Target, ribosomal silencing factor RsfS from a Bacillota bacterium: MSFLSNTLILLSETKTCEWGVLMQSLELAKRIIELADERKAQDPLMLDLRDLTIVTDYFVLLTGTSRPHVLGIADNIREELAETGINPEQREVDRDAHWLLLDYGGVVVHIFQAETRLFYSLERLWNDAKQVPLDDLLC
Parent at the outset, a 65-residue minibinder: QSEKEKRKAIRKKSMKLMFKLMKEILEENEKNGLSEEELQSKVSEAMKSVIEFSKKEEEELEKNQ

This is the structural model for those sequences.
């Protein structure tokens, strides 16, 4: 099972089944960013983690300006995805919503208030992990 | 239990561990103050611990198959 990410390159013959899994994670991450943008989330960033860890495929990093804003971004993502049958496997948040985590399996969403995002600087920990270009999504 | 559900459980535990460890670092900084070097070292070690935890759990899953 740890070799599923390594077999994605080798899947030209069986690509529909395993491409579907890969496209679902990337498509889900893109959809989440679109939904976050509907609530004016700031500084969206998608990190491709498939070569670095087996825990998830992508991190989506988002910034909210306040506790109500962080919660509002999360609610829009969760509510809109639920209409299509997609629900988070877990949710974590501290009392003041400095950091809210939504775990969608292949995508883990992090919504931070600005100071907390700078404090943790997760994007720096992965040695400039492959950032997915977002220009087509947010133009 | 299916292999997919066992892997979901590993991911859930890993994400809970990550959230817990990062929260502890934030609390330590509020209580004692951390230099930028100490902060980055603690965050890096926390993420390393999460990755090692998930790899260890994955290895245990493979042994039981």

RsfS binds the large ribosomal subunit and hinders its joining with the small one. The structures and the binding outcomes in this section are all computed; none has been measured.

The site combines a strand surface with a helical, largely nonpolar patch. On the strands, the target offers the acidic residues Glu89, Glu92 and Asp103 beside Trp99, Leu101, Val108 and His110. Its helices contribute Phe119, Tyr120 and Leu125, and its loops add Ile54, Val55 and Trp126.

The binder meets this surface with two helices. On helix 1, Arg11 forms salt bridges with the target's Glu89 and Asp103, and Lys16 pairs with Glu92. Met15, Met18, Phe19 and Met22 cover the nonpolar strand residues, while Ile25, Leu26 and Asn29 reach Phe119. On helix 2, Leu39 also meets Phe119, Val43 and Met47 lie against Leu125, and Glu58 touches Ile54. Each round below is compared with the parent, the best design so far.

## Round 1: Glu58 to Asp

Binding to the target under Glu58 to Asp is predicted to be preserved, and the parent stays as it was. Position 58 lies near the end of helix 2, where the parent's Glu58 rests against the target's Ile54. Asp58 keeps that contact. On helix 1, Arg11 loses its salt bridge with the target's Glu89 and Lys12 loses its contact with the same residue, yet the prediction hardly moves. The likely reason is that Asp carries the same negative charge as Glu and is only slightly shorter.

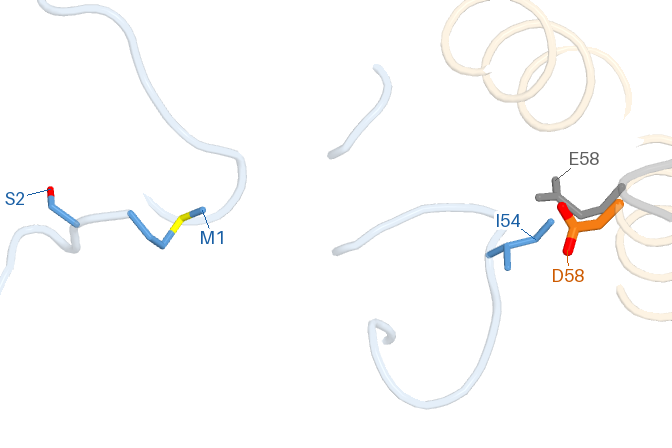
Glu58 to Asp on the binder, with the old side chain in gray, the new one in orange and the target's Met1, Ser2 and Ile54 in blue. Only one of the repeated predictions is pictured each time, with dashes for its possible hydrogen bonds; only those that persist from model to model count as bonds in the text.

## Round 2: Phe19 to Asp and Val43 to Ala

The binding call for Phe19 to Asp with Val43 to Ala against the target is a large predicted loss, so the parent is kept. In the parent, Phe19 on helix 1 covers the target's Glu92, Val93, Trp99 and Leu101, and Val43 on helix 2 meets Leu125. The model places neither replacement with confidence, so their new contacts cannot be read. Asp19 would probably suit this spot poorly, since it swaps a large nonpolar ring for a negative charge near the target's own Glu92. Ala43 also gives up nonpolar bulk, and the round cannot separate the two mutations.

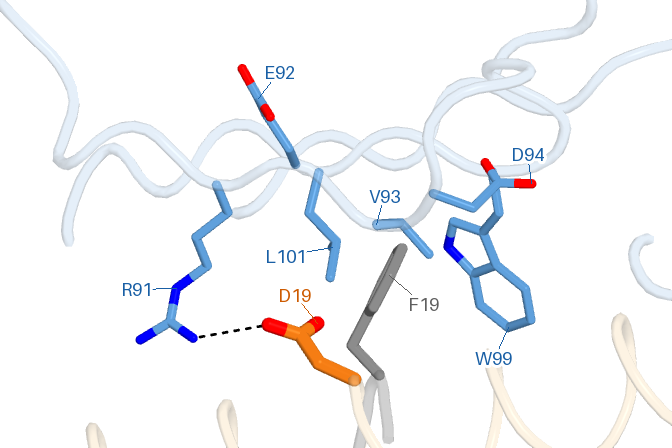
Phe19 to Asp on the binder, drawn with the target's Arg91, Glu92, Val93, Asp94, Trp99 and Leu101.

## Round 3: Met47 to Leu

Met47 to Leu: a worse binder, by a plain margin in the prediction, and the mutation is not carried forward. Met47 sits on helix 2 against the target's Leu125 and Trp126, and Leu47 touches the same two residues. The one recorded loss is elsewhere, where Met18 on helix 1 no longer meets His110. Both side chains are nonpolar, so polarity does not account for the result. The longer, more flexible Met may simply fit better here, but the contacts alone do not settle it.

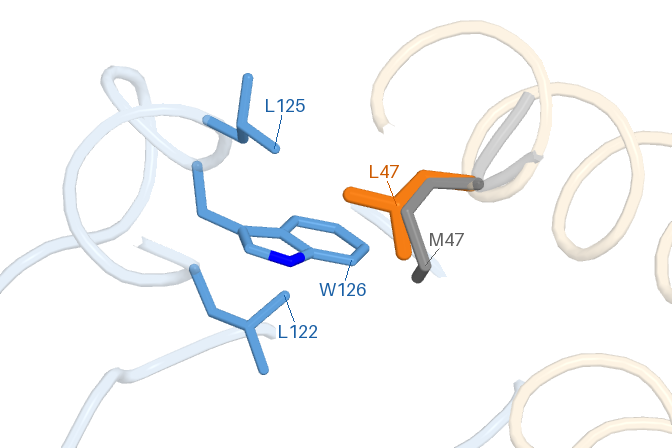
Met47 to Leu on the binder, drawn with the target's Leu122, Leu125 and Trp126.

## Round 4: Ile51 to Phe

With Ile51 to Phe applied, binding to the target is presumably enhanced, and the mutated design becomes the parent. Ile51, one helical turn beyond Met47, makes only marginal contact with the target's Thr53 and Trp126. Phe51 lies firmly against both. Met47 also gains a contact with the target's Phe59, while Lys12 loses its contact with Glu89. The larger, nonpolar aromatic side chain probably fills space beside Trp126 that Ile leaves open.

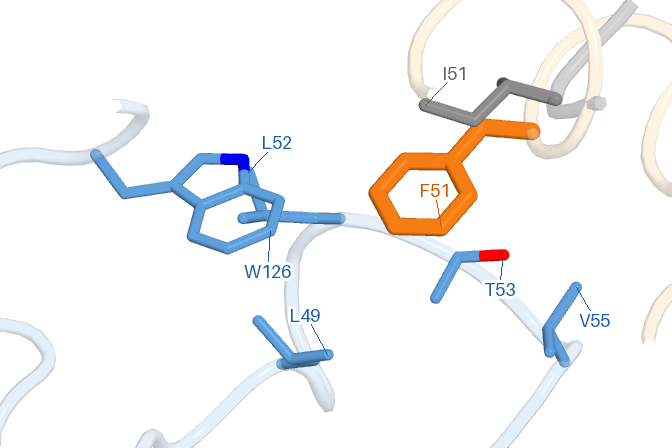
Ile51 to Phe on the binder, drawn with the target's Leu49, Leu52, Thr53, Val55 and Trp126.

## Round 5: Phe51 to Met

After Phe51 to Met, the binder is expected to show a large loss in affinity relative to the parent, which therefore keeps Phe51. The parent's Phe51 touches the target's Thr53 and Trp126, whereas Met51 keeps only Trp126. Two further contacts on helix 2 disappear: the salt bridge from Glu36 to the target's Arg124, and the contact between Met47 and Phe59. Met is nonpolar but has no ring, which suggests that an aromatic side chain matters at this position in the current parent.

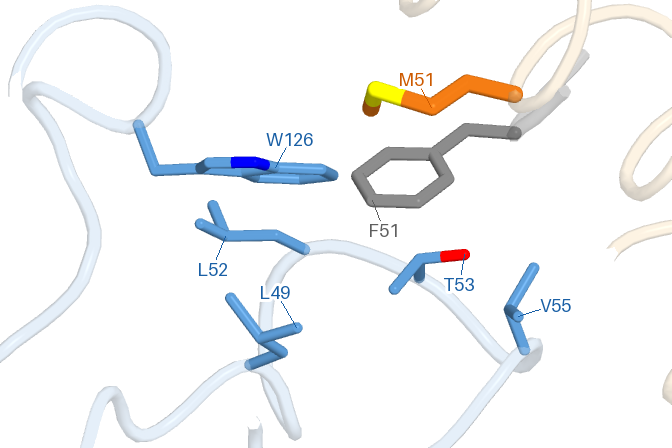
Phe51 to Met on the binder, drawn with the target's Leu49, Leu52, Thr53, Val55 and Trp126.

## Round 6: Lys12 to Ser and Phe51 to Tyr

Binding to the target under Lys12 to Ser with Phe51 to Tyr is predicted to be badly impaired, and the parent stands. Lys12, on helix 1, contacts the target's Gln90 and hydrogen-bonds to it through its backbone. Ser12 keeps the backbone bond and adds another hydrogen bond to Gln90. On helix 2, Tyr51 retains only a marginal contact with Thr53 and loses Trp126. Met18 and Met47 also lose their contacts with His110 and Phe59. Tyr keeps the ring but adds a polar hydroxyl, which may fit poorly in this nonpolar spot. The loss of the positive charge at position 12 could contribute too, as the mutations were made together.

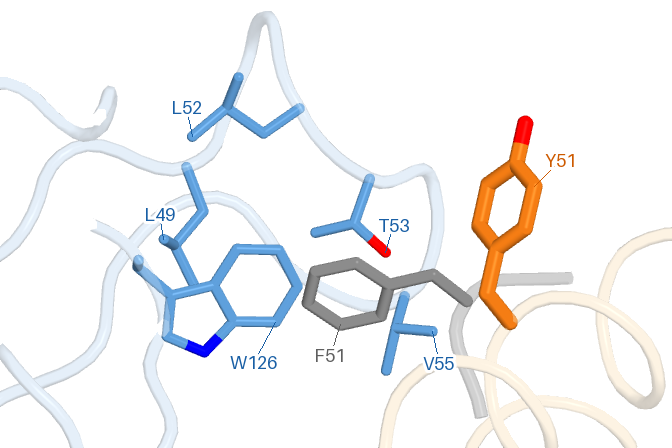
Phe51 to Tyr on the binder, drawn with the target's Leu49, Leu52, Thr53, Val55 and Trp126.

## Round 7: Asn29 to Arg and Glu58 to Asp

The binding call for Asn29 to Arg with Glu58 to Asp against the target is a large predicted loss, and neither mutation is carried forward. Asn29, near the end of helix 1, touches the target's Phe119, and Arg29 does the same. Asp58 keeps the contact with Ile54. The listed contacts therefore do not explain the drop. Glu58 to Asp was predicted to be neutral by itself in an earlier parent, so suspicion falls on the large, charged Arg29, though this round does not isolate it.

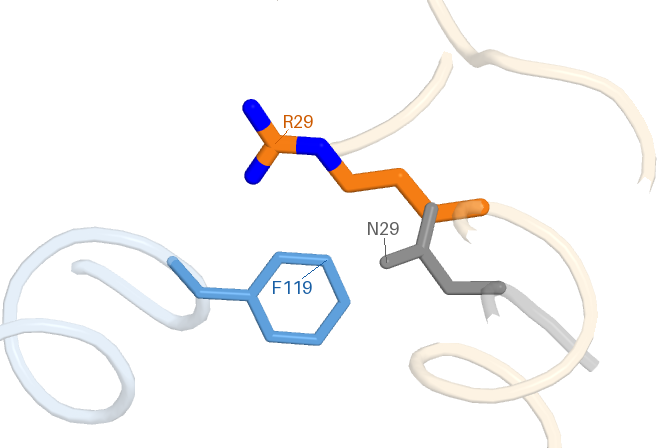
Asn29 to Arg on the binder, drawn with the target's Phe119.

## Round 8: Asn29 to Ile

Asn29 to Ile: a much worse binder in the prediction, so Asn29 remains in the parent. Ile29 still touches the target's Phe119, and Leu26 gains a contact with Tyr120. Against this, Ile25 loses Phe119 and Met47 loses Phe59. Greater nonpolar character does not help here, even beside an aromatic residue. The small, polar Asn may be better suited to the edge of the contact, but the contacts give no firm reason.

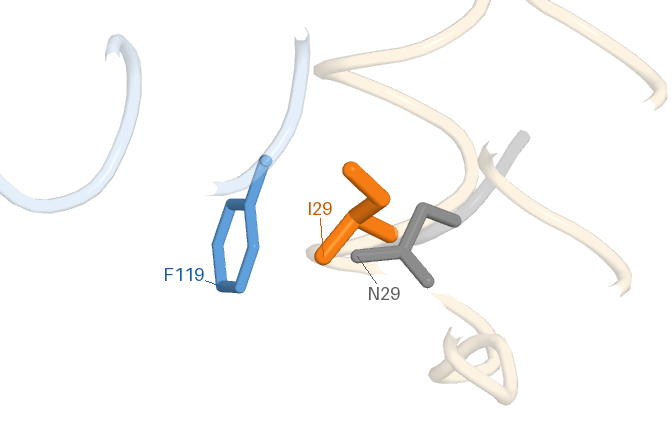
Asn29 to Ile on the binder, drawn with the target's Phe119.

## Round 9: Phe19 to Val and Lys23 to His

With Phe19 to Val and Lys23 to His applied, binding to the target is presumably enhanced, and both mutations enter the parent. Phe19 touches the target's Glu92, Val93 and Trp99; the smaller Val19 keeps Glu92 and Trp99. Lys23, one turn further along helix 1, makes only marginal contact with Trp99 and Tyr120, whereas His23 hydrogen-bonds to Glu92 and lies against Asp94 and Trp99. The binder also shifts: Arg11 gains hydrogen bonds to the backbone of Val55 and Gly105, while Lys16 loses its salt bridge with Glu92. The new polar and aromatic contacts of His23 plausibly help, but the gain belongs to the pair.

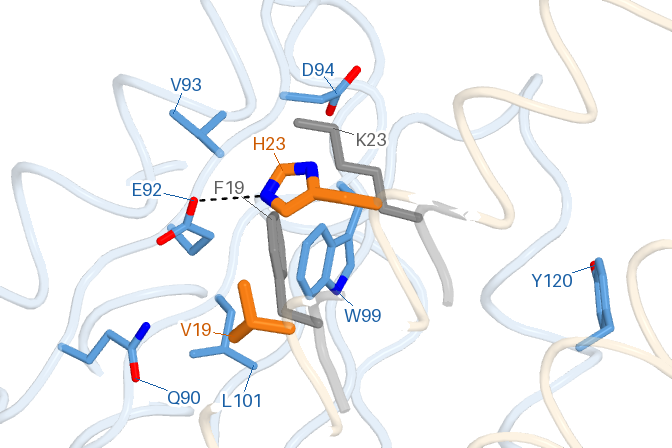
Phe19 to Val and Lys23 to His on the binder, drawn with the target's Gln90, Glu92, Val93, Asp94, Trp99, Leu101 and Tyr120.

## Round 10: Glu36 to Ala

After Glu36 to Ala, the binder is expected to show parity in affinity with the parent, which is left unchanged. Glu36, at the start of helix 2, forms a salt bridge with the target's Arg117. Ala36 has no charge to offer and barely reaches that residue. Gln40 also loses its hydrogen bond to the target's Arg124. Since the prediction holds without these interactions, they probably contribute little to binding.

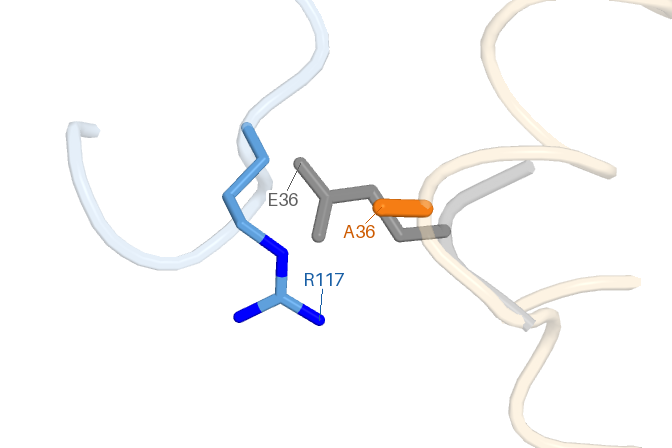
Glu36 to Ala on the binder, drawn with the target's Arg117.

## Round 11: Arg7 to Lys

Binding to the target under Arg7 to Lys is predicted to be preserved, and the parent keeps Arg7. This residue, near the start of helix 1, only grazes the target's Ile54, and Lys7 has no lasting contact with the target at all. Both side chains are positively charged, and position 7 lies at the margin of the interface, so little change is to be expected.

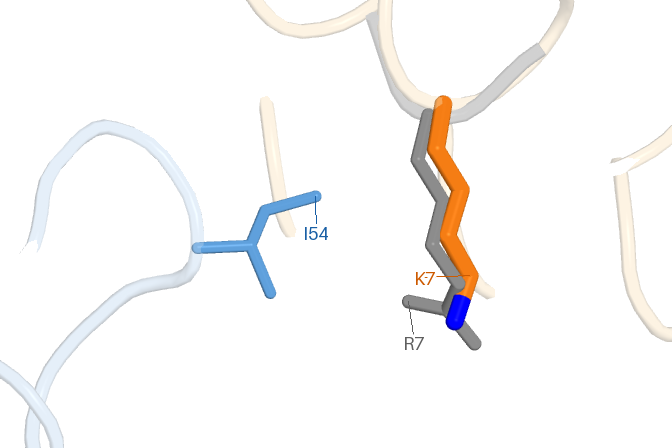
Arg7 to Lys on the binder, drawn with the target's Ile54.

## Round 12: Met22 to Asp and Glu58 to Ala

The binding call for Met22 to Asp with Glu58 to Ala against the target is a large predicted loss, and the parent is retained. Met22, on helix 1, lies against the target's Trp99. Asp22 keeps that contact and adds Tyr120, including a hydrogen bond, but it also sits close to the target's Asp94. Ala58 still touches Ile54. The binder shifts, and Met15 loses Val55 and Val108 while Met18 loses Phe59. Repulsion between the two negative charges is a likely cost, although the mutations are not separated.

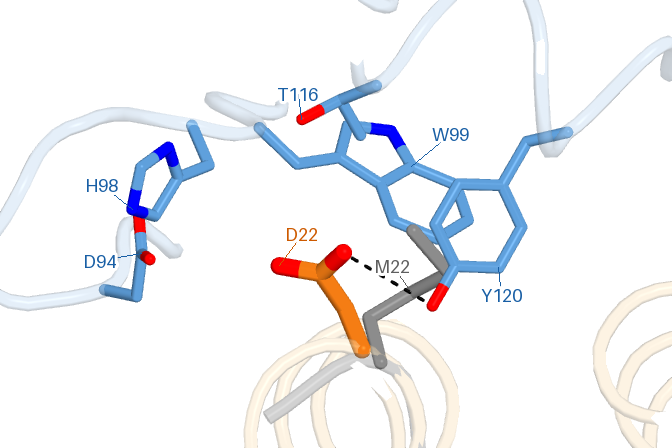
Met22 to Asp, with the old binder laid onto the new pose, drawn with the target's Asp94, His98, Trp99, Thr116 and Tyr120.

## Round 13: His23 to Gly and Ser44 to Ala

His23 to Gly with Ser44 to Ala: a much worse binder in the prediction, so both original residues stay. His23 hydrogen-bonds to the target's Glu92 and touches Asp94 and Trp99; Gly23 has no side chain with which to replace any of this. On helix 2, position 44 makes marginal contact before and after. Arg11 moves towards Ile54 and loses its salt bridges with Glu89 and Asp103. The missing His side chain is the more visible change, but the pair was tested only together.

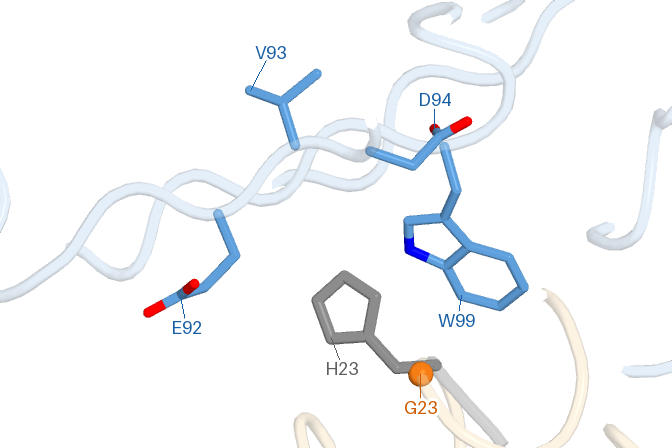
His23 to Gly on the binder, drawn with the target's Glu92, Val93, Asp94 and Trp99.

## Round 14: Val19 to His

With Val19 to His applied, binding to the target is presumably much reduced, and Val19 is kept. Val19 touches the target's Glu92 and Trp99. His19 stays near Glu92 and reaches Val93, but it loses Trp99. Arg11 also gives up its salt bridge with Asp103 and its contact with Gly105, and Met18 loses Phe59. A polar ring is probably a poorer partner than a small nonpolar side chain beside Trp99.

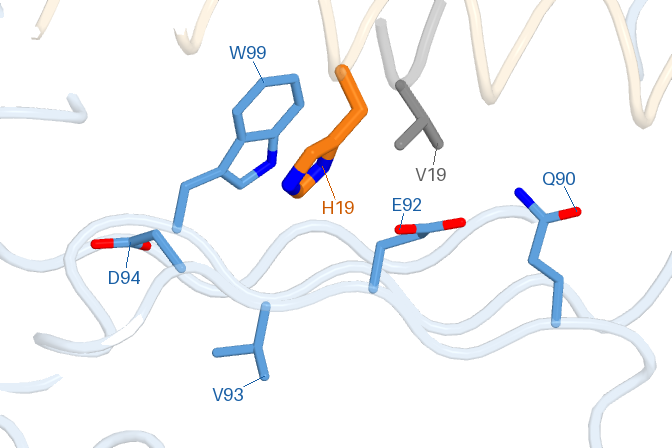
Val19 to His on the binder, drawn with the target's Gln90, Glu92, Val93, Asp94 and Trp99.

## Round 15: Ser14 to Arg

After Ser14 to Arg, the binder is expected to show a large loss in affinity relative to the parent, which retains Ser14. Ser14, on helix 1, makes slight contact with the target's Val55, and Arg14 does no better. The binder shifts, and both Arg11 and Met15 lose Val55, while Met18 loses Phe59. A new salt bridge between Glu36 and the target's Arg124 does not compensate. Arg is probably too large, and its charge finds no partner here.

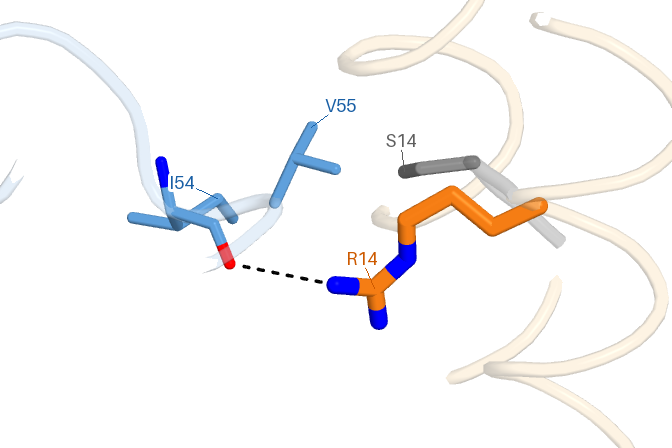
Ser14 to Arg on the binder, drawn with the target's Ile54 and Val55.

## Round 16: Ile10 to Met and Met22 to Ser

Binding to the target under Ile10 to Met with Met22 to Ser is predicted to be badly impaired, and the parent is unchanged. Ile10 lies against the target's Ile54 and Met22 against Trp99, both from helix 1. The new side chains are not placed confidently, so the model offers no reliable contacts to compare. Ser22 is small and polar where Met was long and nonpolar, which may weaken the cover over Trp99. The share due to Met10 remains unknown.

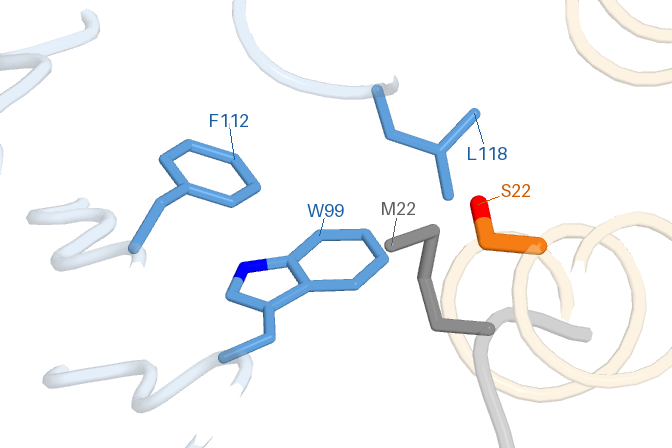
Met22 to Ser on the binder, drawn with the target's Trp99, Phe112 and Leu118.

## Round 17: Met18 to Tyr and Val19 to Tyr

The binding call for Met18 to Tyr with Val19 to Tyr against the target is a large predicted loss, and neither Tyr is carried forward. The contacts seem to point the other way. Tyr18 keeps the target's Phe59, adds Trp99, Leu101 and His110, and hydrogen-bonds to His110. Tyr19 touches Glu92, Val93, Trp99 and Leu101, with hydrogen bonds to the backbone of Asp94 and Trp99. The binder shifts, however, and Met15 loses Asp103, His23 loses Trp99 and Leu26 loses Asp94. Two bulky rings side by side may displace neighbours that already fit, but the contacts do not fully explain so large a drop.

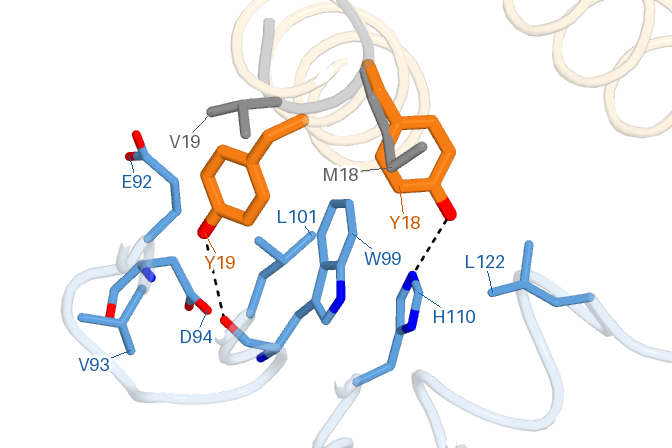
Met18 to Tyr and Val19 to Tyr on the binder, drawn with the target's Glu92, Val93, Asp94, Trp99, Leu101, His110 and Leu122.

## Round 18: Met15 to Ile and Lys48 to Glu

Met15 to Ile with Lys48 to Glu: a better binder in the prediction, and both mutations pass into the parent. Met15, in the middle of helix 1, touches the target's Val55, Leu101, Asp103 and Val108. Ile15 keeps the first three and exchanges Val108 for Gln90. Position 48, on helix 2, has no lasting contact with the target before or after. The binder shifts, and Lys16 regains its salt bridge with Glu92, while Lys8 and Lys12 touch Glu89 and Gln90. Met18 loses Phe59, and Leu26 loses Asp94 and Trp99. A compact nonpolar side chain apparently suits position 15, though the contribution of Glu48 is not isolated.

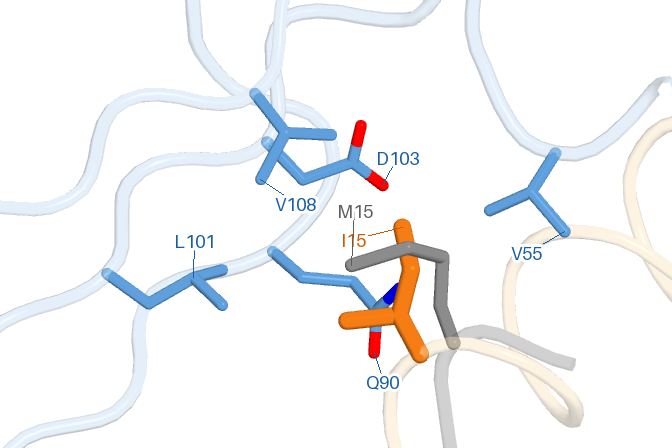
Met15 to Ile on the binder, drawn with the target's Val55, Gln90, Leu101, Asp103 and Val108.

## The resulting design

The parent after this round is the best design overall, and its predicted binding is far better than that of the starting sequence. It differs at five positions: Ile15, Val19, His23, Glu48 and Phe51.

Best design: QSEKEKRKAIRKKSIKLMVKLMHEILEENEKNGLSEEELQSKVSEAMESVFEFSKKEEEELEKNQ

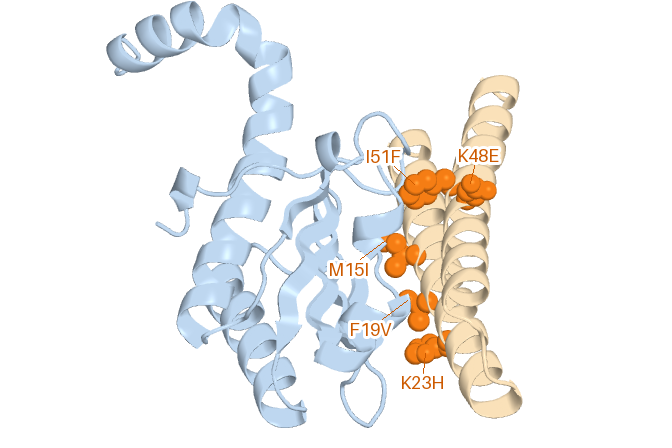
The whole complex, with the target in pale blue, the binder in pale orange and the side chains that differ from the start as orange spheres.

## What this target wants from a binder

The predictions favor a helix 1 that is positively charged where it faces the target's acidic strand residues and nonpolar where it crosses Trp99 and Leu101. In the best design, Arg11 pairs with Glu89 and Asp103, and Lys16 with Glu92. Neither was mutated, so their importance is inferred from the contacts. Position 15 favors a nonpolar side chain, with Ile preferred to Met in a paired test. Position 19 favors Val, also from a paired test; His fails there alone, and Asp and Tyr fail in company. His at 23 is favored over Lys and Gly, again only in pairs. Position 22 seems to need its nonpolar Met, since Asp and Ser both accompany large losses. Ser14 is better left small.

On helix 2, position 51 most clearly favors Phe beside Thr53 and Trp126. Ile is weaker and Met much weaker, while Tyr fails alongside a second mutation. Met47 is preferred to Leu. Asn29, at the end of helix 1, is best kept, although the contacts do not show why.

The margins are more forgiving: Lys at 7, Ala at 36 and Asp at 58 each leave the prediction about level when tested alone. What the predictions advise against is negative charge near Glu92 and Asp94, bulk or charge at position 14, and the assumption that more contacts mean tighter binding. The paired Tyr mutations at 18 and 19 add contacts and still fare far worse.